User: What surface does this minibinder cover on its target, DNA-deoxyinosine glycosylase from Bacteroidaceae?

Target: MKKDELLKNRVQSLPPIIDESSEILILGTMPGKESLRSKEYYAAPNNSFWKIMKRLFNSNMEFKNYEEKVSCLKKHHIALWDTLQSCERESSLDSNIKEEEYNDIDDLLSRYPQIKKVIFNGKKAANYYKTRLPSSIAYSTSNACAKKVEEKIQNWSNVLNAKY

Starting binder, 68 residues: SLLEEYLRNRRQLRRLDRKRKAAVEAAEAAQAAGESEAAADKKFPSFADQDEYQRTSRRIRQLEELLQ

Structure prediction before any mutation:
């Protein structure tokens, strides 16, 4: 069987937001539907990630666009990625067949050795990758995490060591 | 042959993936049951297993390129 037939309908996760100034890596599990469609991290309107970032790093002012969100993270030495690299989805809506592939986070860290800490966005991400760096688990920014936004802001403030 | 090596590495990746998924499932069950973080953490794949998974995955990608 040809490799292309086995990889039919694969969905790829997003590339990392990262540069040579990055000191902290934030890891989720997999981008949501809106994020994959737009190719923007945490694009779902009910995900609190950017609400938290604006409160901590943008004086609680709205970001003008995605490029400004990315610039804000880089200015504050924050990289983003996810543990899942790809999964399989068939056009026939057979949702019972999925083949997950994982990002090689140790390879990324070897290429960006200035990253000294990992923050897991939720416990699920922390279950899928065992890091050799100091790490913390933050409350998930997903709407599925029932914590109130102010509780999430305080929690992320503590794990990022960021006063607001 | 390169094809034989590719198939061996695919089998190994499936074995390691089953082991990883079992460890994650056990960790999630322990967290749901209220077990300590230390007990839950012991059910994750070892660093050795994680390293082997990534080496196997990298070799598979190399072999796919060579077999084109």
């Amino acid at each position: 069987m040809k490799k292309d037939e086995l990889l039919k309908n694969r969905v790829q996760s997003l590339p990392p937001i990262i540069d040579e100034s990055s000191e902290i890596l934030i890891l989720g599990t997999m981008p949501g539907k809106e994020s994959l469609r737009s190719k923007e991290y945490y694009a779902a309107p009910n995900n609190s990630f950017w609400k938290i970032m604006k409160r901590l790093f943008n004086s609680n002012m709205e970001f003008k666009n995605y490029e400004e969100k990315v610039s804000c993270l880089k200015k504050h030495h924050i990289a983003l990625w996810d543990t899942l690299q790809s999964c399989e989805r068939e056009s026939s809506l057979d949702s019972n067949i999925k083949e997950e592939e994982y990002n090689d986070i140790d390879d990324l860290l070897s290429r960006y050795p200035q990253i000294k800490k990992v923050i897991f966005n939720g416990k699920k991400a922390a279950n899928y990758y065992k890091t050799r760096l100091p790490s913390s688990i933050a409350y998930s920014t997903s709407n599925a995490c029932a914590k109130k936004v102010e509780e999430k802001i305080q929690n992320w403030s503590n794990v990022l060591n960021a006063k607001y | 042959s390169l094809l034989e090596e590719y198939l061996r590495n695919r089998r190994q990746l499936r074995r390691l993936d089953r082991k990883r998924k079992a460890a994650v499932e056990a960790a999630e069950a322990a967290q749901a049951a209220g077990e300590s973080e230390a007990a839950a953490d012991k059910k994750f794949p070892s660093f050795a297993d994680q390293d082997e998974y990534q080496r196997t995955s990298r070799r598979i990608r190399q072999l796919e390129e060579l077999l084109q």

Advisor: It mainly covers an acidic stretch from E100 to D106, which includes Y102, and a helix and loop running from A126 to R132. All structures and outcomes here are computed, and nothing is measured.

User: Binder F47, in helix 3, rests against target K130, T131 and R132. What does F47→Y do?

Advisor: The variant ranks about the same, so F47 stays. Tyrosine keeps those contacts and adds a hydrogen bond to the T131 backbone, apparently with little benefit.

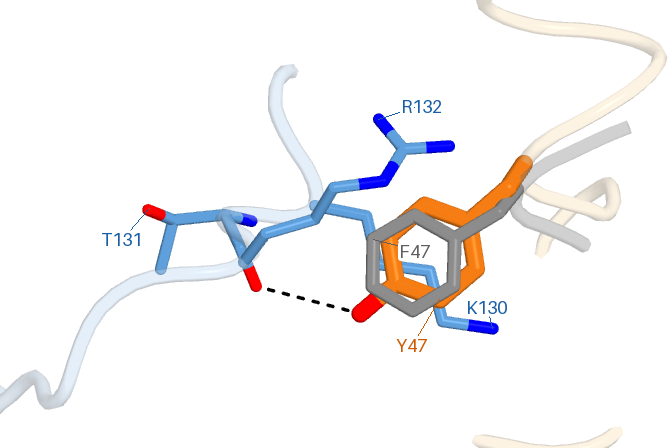
F47→Y, with the old side chain gray, the new one orange, and target K130, T131 and R132 blue. Throughout, dashed lines are the polar contacts of just the one model drawn; the description keeps to bonds found in a majority of the models.

User: Binder D51, in helix 3, forms a salt bridge with target R132 near the like-charged D106. What about D51→L?

Advisor: It ranks far lower, and the binder cannot be placed reliably. A hydrophobic side chain probably suits this charged spot poorly.

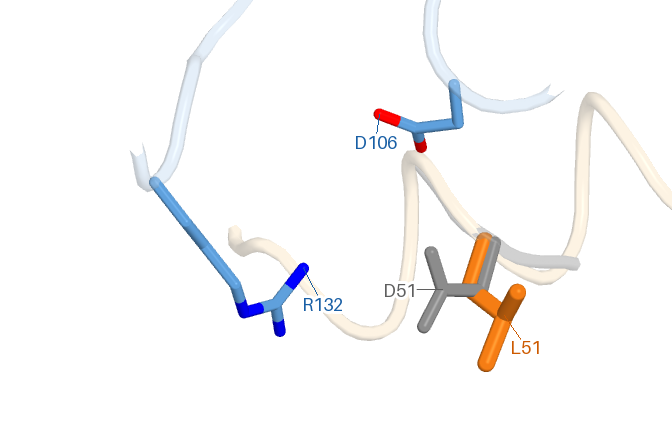
D51→L beside target D106 and R132.

User: And V24→W? That valine in binder helix 1 touches target N127 and Y128.

Advisor: The modelled interaction gets weaker. Tryptophan finds no lasting contact and the binder shifts, with its R20 and K42 replacing K21 as partners of target E100. The ring may be too bulky here.

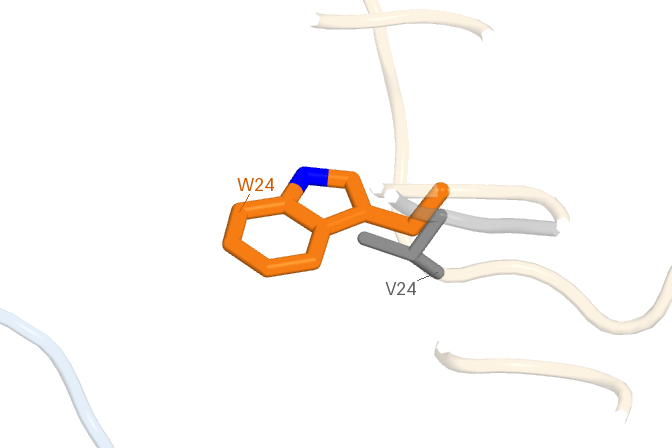
V24→W, with the old binder laid onto the new pose.

User: What if F47→E replaces the ring lying against the target's K130 to R132 loop?

Advisor: That ranks far worse, with no dependable binding pose. Despite the positive residues nearby, a negative charge seems to be no substitute for aromatic packing.

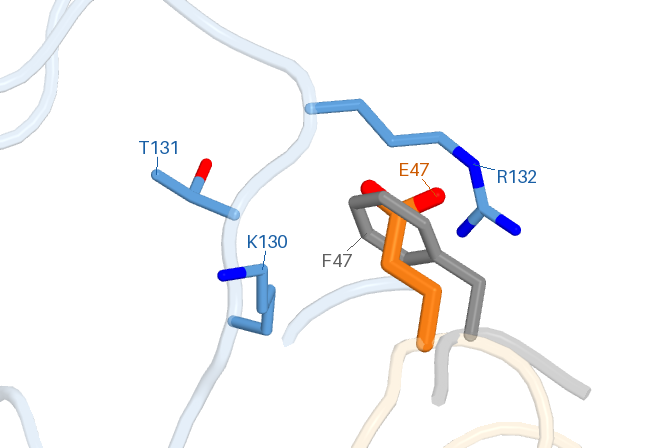
F47→E with target K130, T131 and R132.

User: How does D51→N fare, removing the charge that pairs with target R132?

Advisor: Its rank is essentially unchanged, and the start remains the best design so far. Asparagine loses the salt bridge and only grazes target D106. Set beside leucine, this suggests that polarity matters more here than charge.

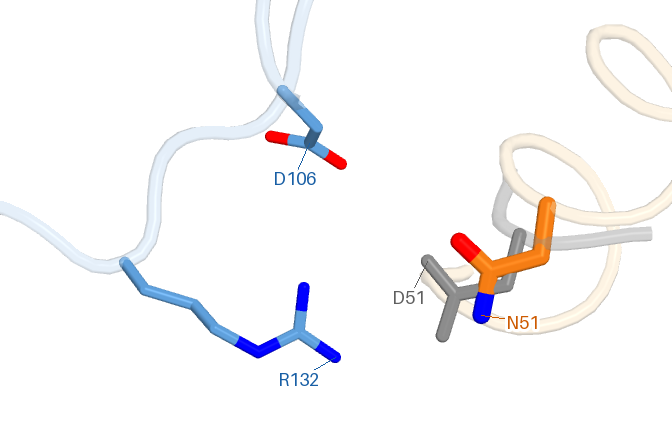
D51→N near target D106 and R132.

User: F44, in a binder loop, leans on target A126 and N127. What happens with F44→S?

Advisor: It ranks higher and becomes the best design so far. Serine hydrogen-bonds to target K130, and binder D41 gains a backbone hydrogen bond to that residue too. A small polar side chain may let the loop settle against K130.

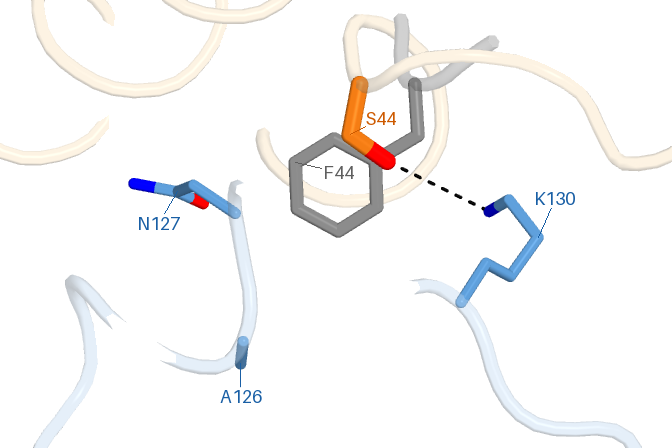
F44→S with target A126, N127 and K130.

User: On that design, what does R58→M do? The arginine, in binder helix 3, forms a salt bridge with target D104.

Advisor: The modelled interaction gets much weaker. Methionine has no stable partner, and hydrogen bonds vanish from binder R20 to target Y128 and from binder D41 and S44 to target K130. The charge pair probably anchors the wider interface.

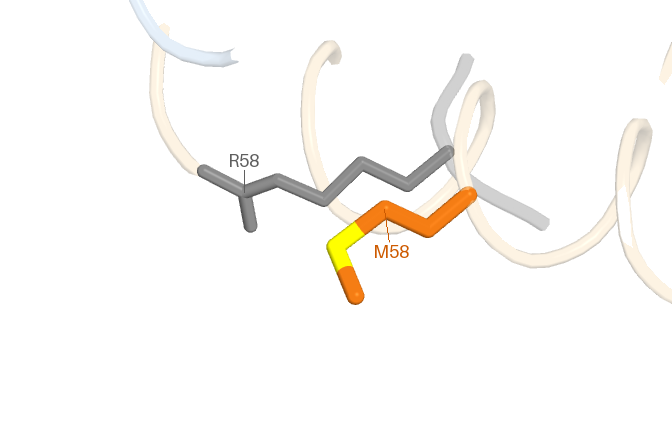
R58→M, with the old binder superimposed on the new pose.

User: Binder Q50, in helix 3, lies against target Y129 and K130 and hydrogen-bonds to the K130 backbone. What about Q50→T?

Advisor: This variant is far inferior by the score. Threonine holds no consistent contact, and binder S44 loses its bond to K130. The shorter side chain likely cannot reach the target's backbone.

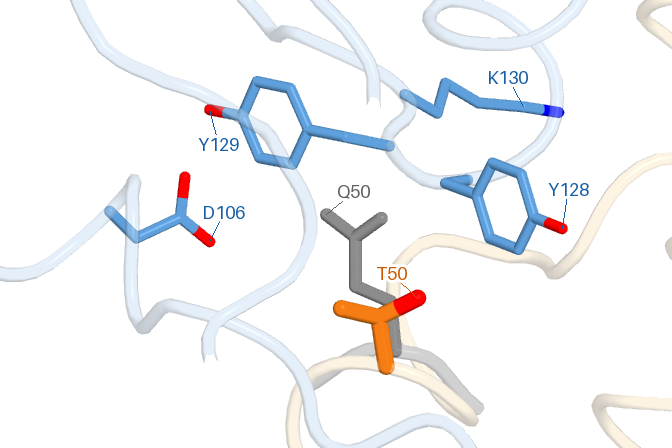
Q50→T among target D106, Y128, Y129 and K130.

User: A40, in binder helix 2, has no regular contact with the target. Does A40→V matter?

Advisor: It ranks about level with the best design so far and is not kept. Valine merely brushes target N127, presumably too lightly to count.

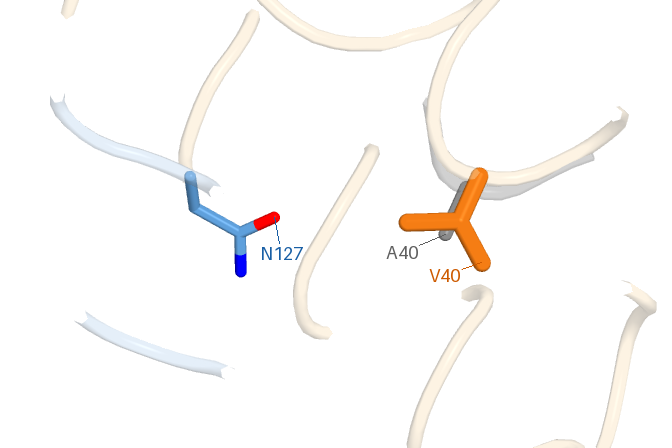
A40→V beside target N127.

User: Consider Q54→E/R58→H/R61→K in binder helix 3. Q54 rests on target D104, R58 pairs with its charge, and R61 grazes it.

Advisor: The combination ranks lower. E54 still touches D104 but brings a like charge close, while H58 and K61 make no lasting contact. Repulsion and the lost salt bridge are plausible causes, though their effects cannot be separated.

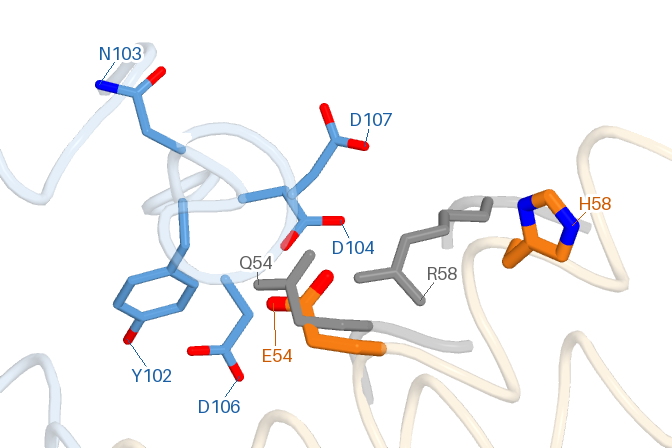
Q54→E/R58→H with target Y102, N103, D104, D106 and D107.

User: What about A40→V/Q54→G/S57→L, across binder helices 2 and 3? Of these, only Q54 steadily touches the target, at D104.

Advisor: It is superior by the score, so all three mutations join S44 in the best design so far. Their contacts are faint: V40 with target N127, G54 with D104, and L57 with Y102 and D104. Binder Y53 gains a hydrogen bond to the Y102 backbone, binder E28 replaces V24 against N127, and S44 loses its bond to target K130. The helices may sit better overall, but no single mutation can take the credit.

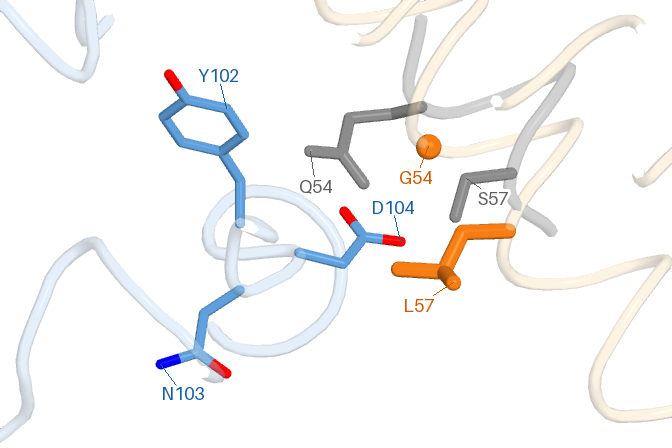
Q54→G/S57→L near target Y102, N103 and D104.

User: Binder G54 now just skims target D104. What does G54→I do?

Advisor: It ranks worse. Isoleucine presses against D104 and binder R61 pairs with target E101, but binder E28 loses its packing on N127 and D41 its bond to K130. Added bulk may tilt the binder away from those target residues.

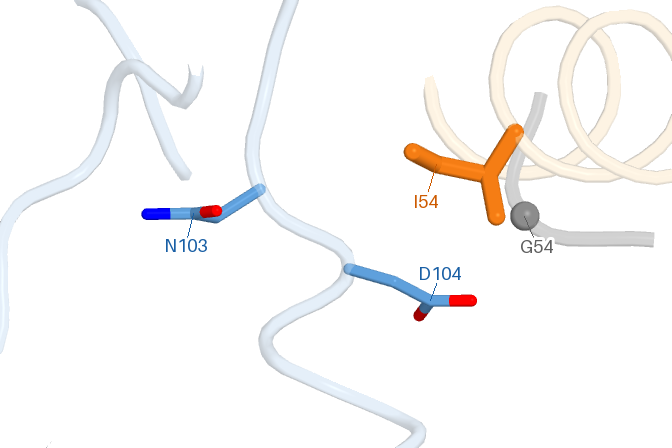
G54→I beside target N103 and D104.

User: Q31, in binder helix 1, touches target K123 and hydrogen-bonds to N127. How about Q31→Y?

Advisor: The result is inferior by the score. Tyrosine keeps the K123 contact without the hydrogen bond, and binder K21 loses its salt bridge with target E100. Glutamine's amide seems the better match for N127.

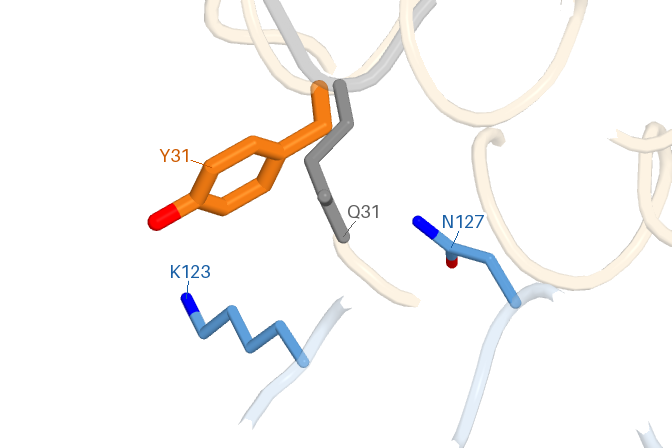
Q31→Y with target K123 and N127.

User: And Y53→I? This tyrosine in binder helix 3 lies against target Y102 and bonds to its backbone.

Advisor: The modelled interaction gets weaker. Isoleucine makes no persistent contact. Binder D17 now meets Y102, but the hydrogen bonds from binder Q31 to target N127 and from D41 to K130 disappear. The position probably needs tyrosine's reach.

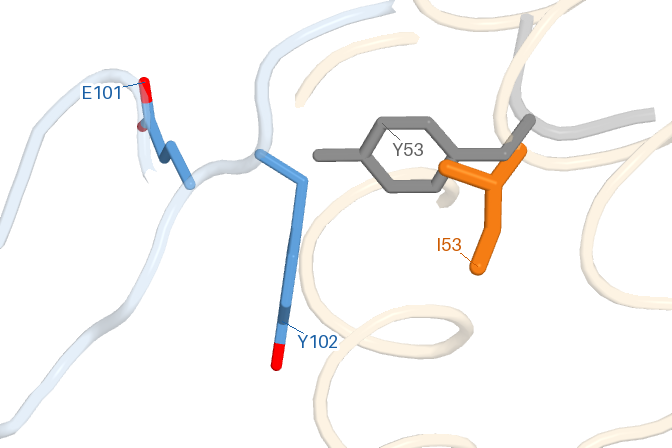
Y53→I near target E101 and Y102.

User: What does F47→W do, where the binder's phenylalanine meets target K130, T131 and R132?

Advisor: It ranks far lower. Tryptophan touches the same residues, binder V24 and Q50 gain contacts with target N127 and D106 respectively, and D41 loses its bond to K130. These changes do not explain so large a drop, though the bigger ring may fit awkwardly.

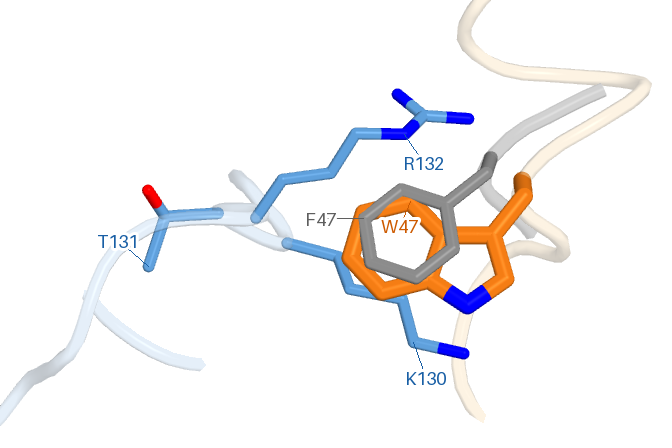
F47→W against target K130, T131 and R132.

User: R20, in binder helix 1, rests on target Y102 and hydrogen-bonds to the Y128 backbone. What about R20→M?

Advisor: This ranks better and is carried forward. Methionine keeps the Y102 contact without the hydrogen bond. Binder K21 trades its salt bridge with target E100 for a bond to that residue's backbone, binder Y6 meets target L6, and binder R10 nears the like-charged target R89. Binder A27 and E28 leave target N127. An uncharged, flexible side chain may suit the Y102 ring, although the surrounding changes could also contribute.

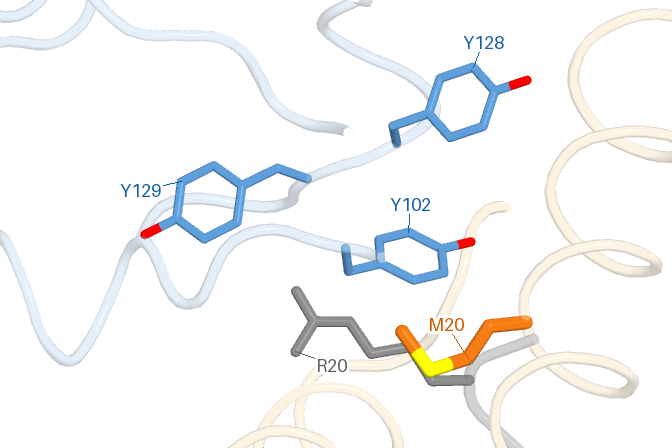
R20→M with target Y102, Y128 and Y129.

User: Which design is best overall?

Advisor: The one carrying R20→M/A40→V/F44→S/Q54→G/S57→L. It ranks far higher than the start, and its interface is predicted with confidence.

Final sequence: SLLEEYLRNRRQLRRLDRKMKAAVEAAEAAQAAGESEAAVDKKSPSFADQDEYGRTLRRIRQLEELLQ

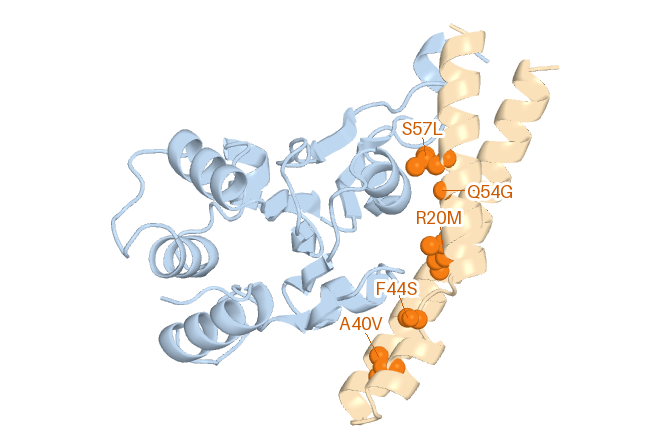
The final complex, with the target pale blue, the binder pale orange, and side chains that differ from the start as orange spheres.

User: What does this target want from a binder?

Advisor: Along the target's N127 to R132 stretch, the predictions favor phenylalanine or tyrosine at binder position 47, hydrogen-bonding glutamines at 31 and 50, a compact residue at 24 and a polar one at 51. They also favor serine at 44, which bonds to target K130 in the final model.

Along the acidic stretch, they favor binder R58 opposite target D104, and binder M20 and Y53 against target Y102. Binder V40, G54 and L57 are supported as a group.

They disfavor tryptophan at 24 or 47, glutamate at 47, leucine at 51, isoleucine at 54, and replacements that give up the polar contacts of Q31, Q50 or R58 or the reach of Y53.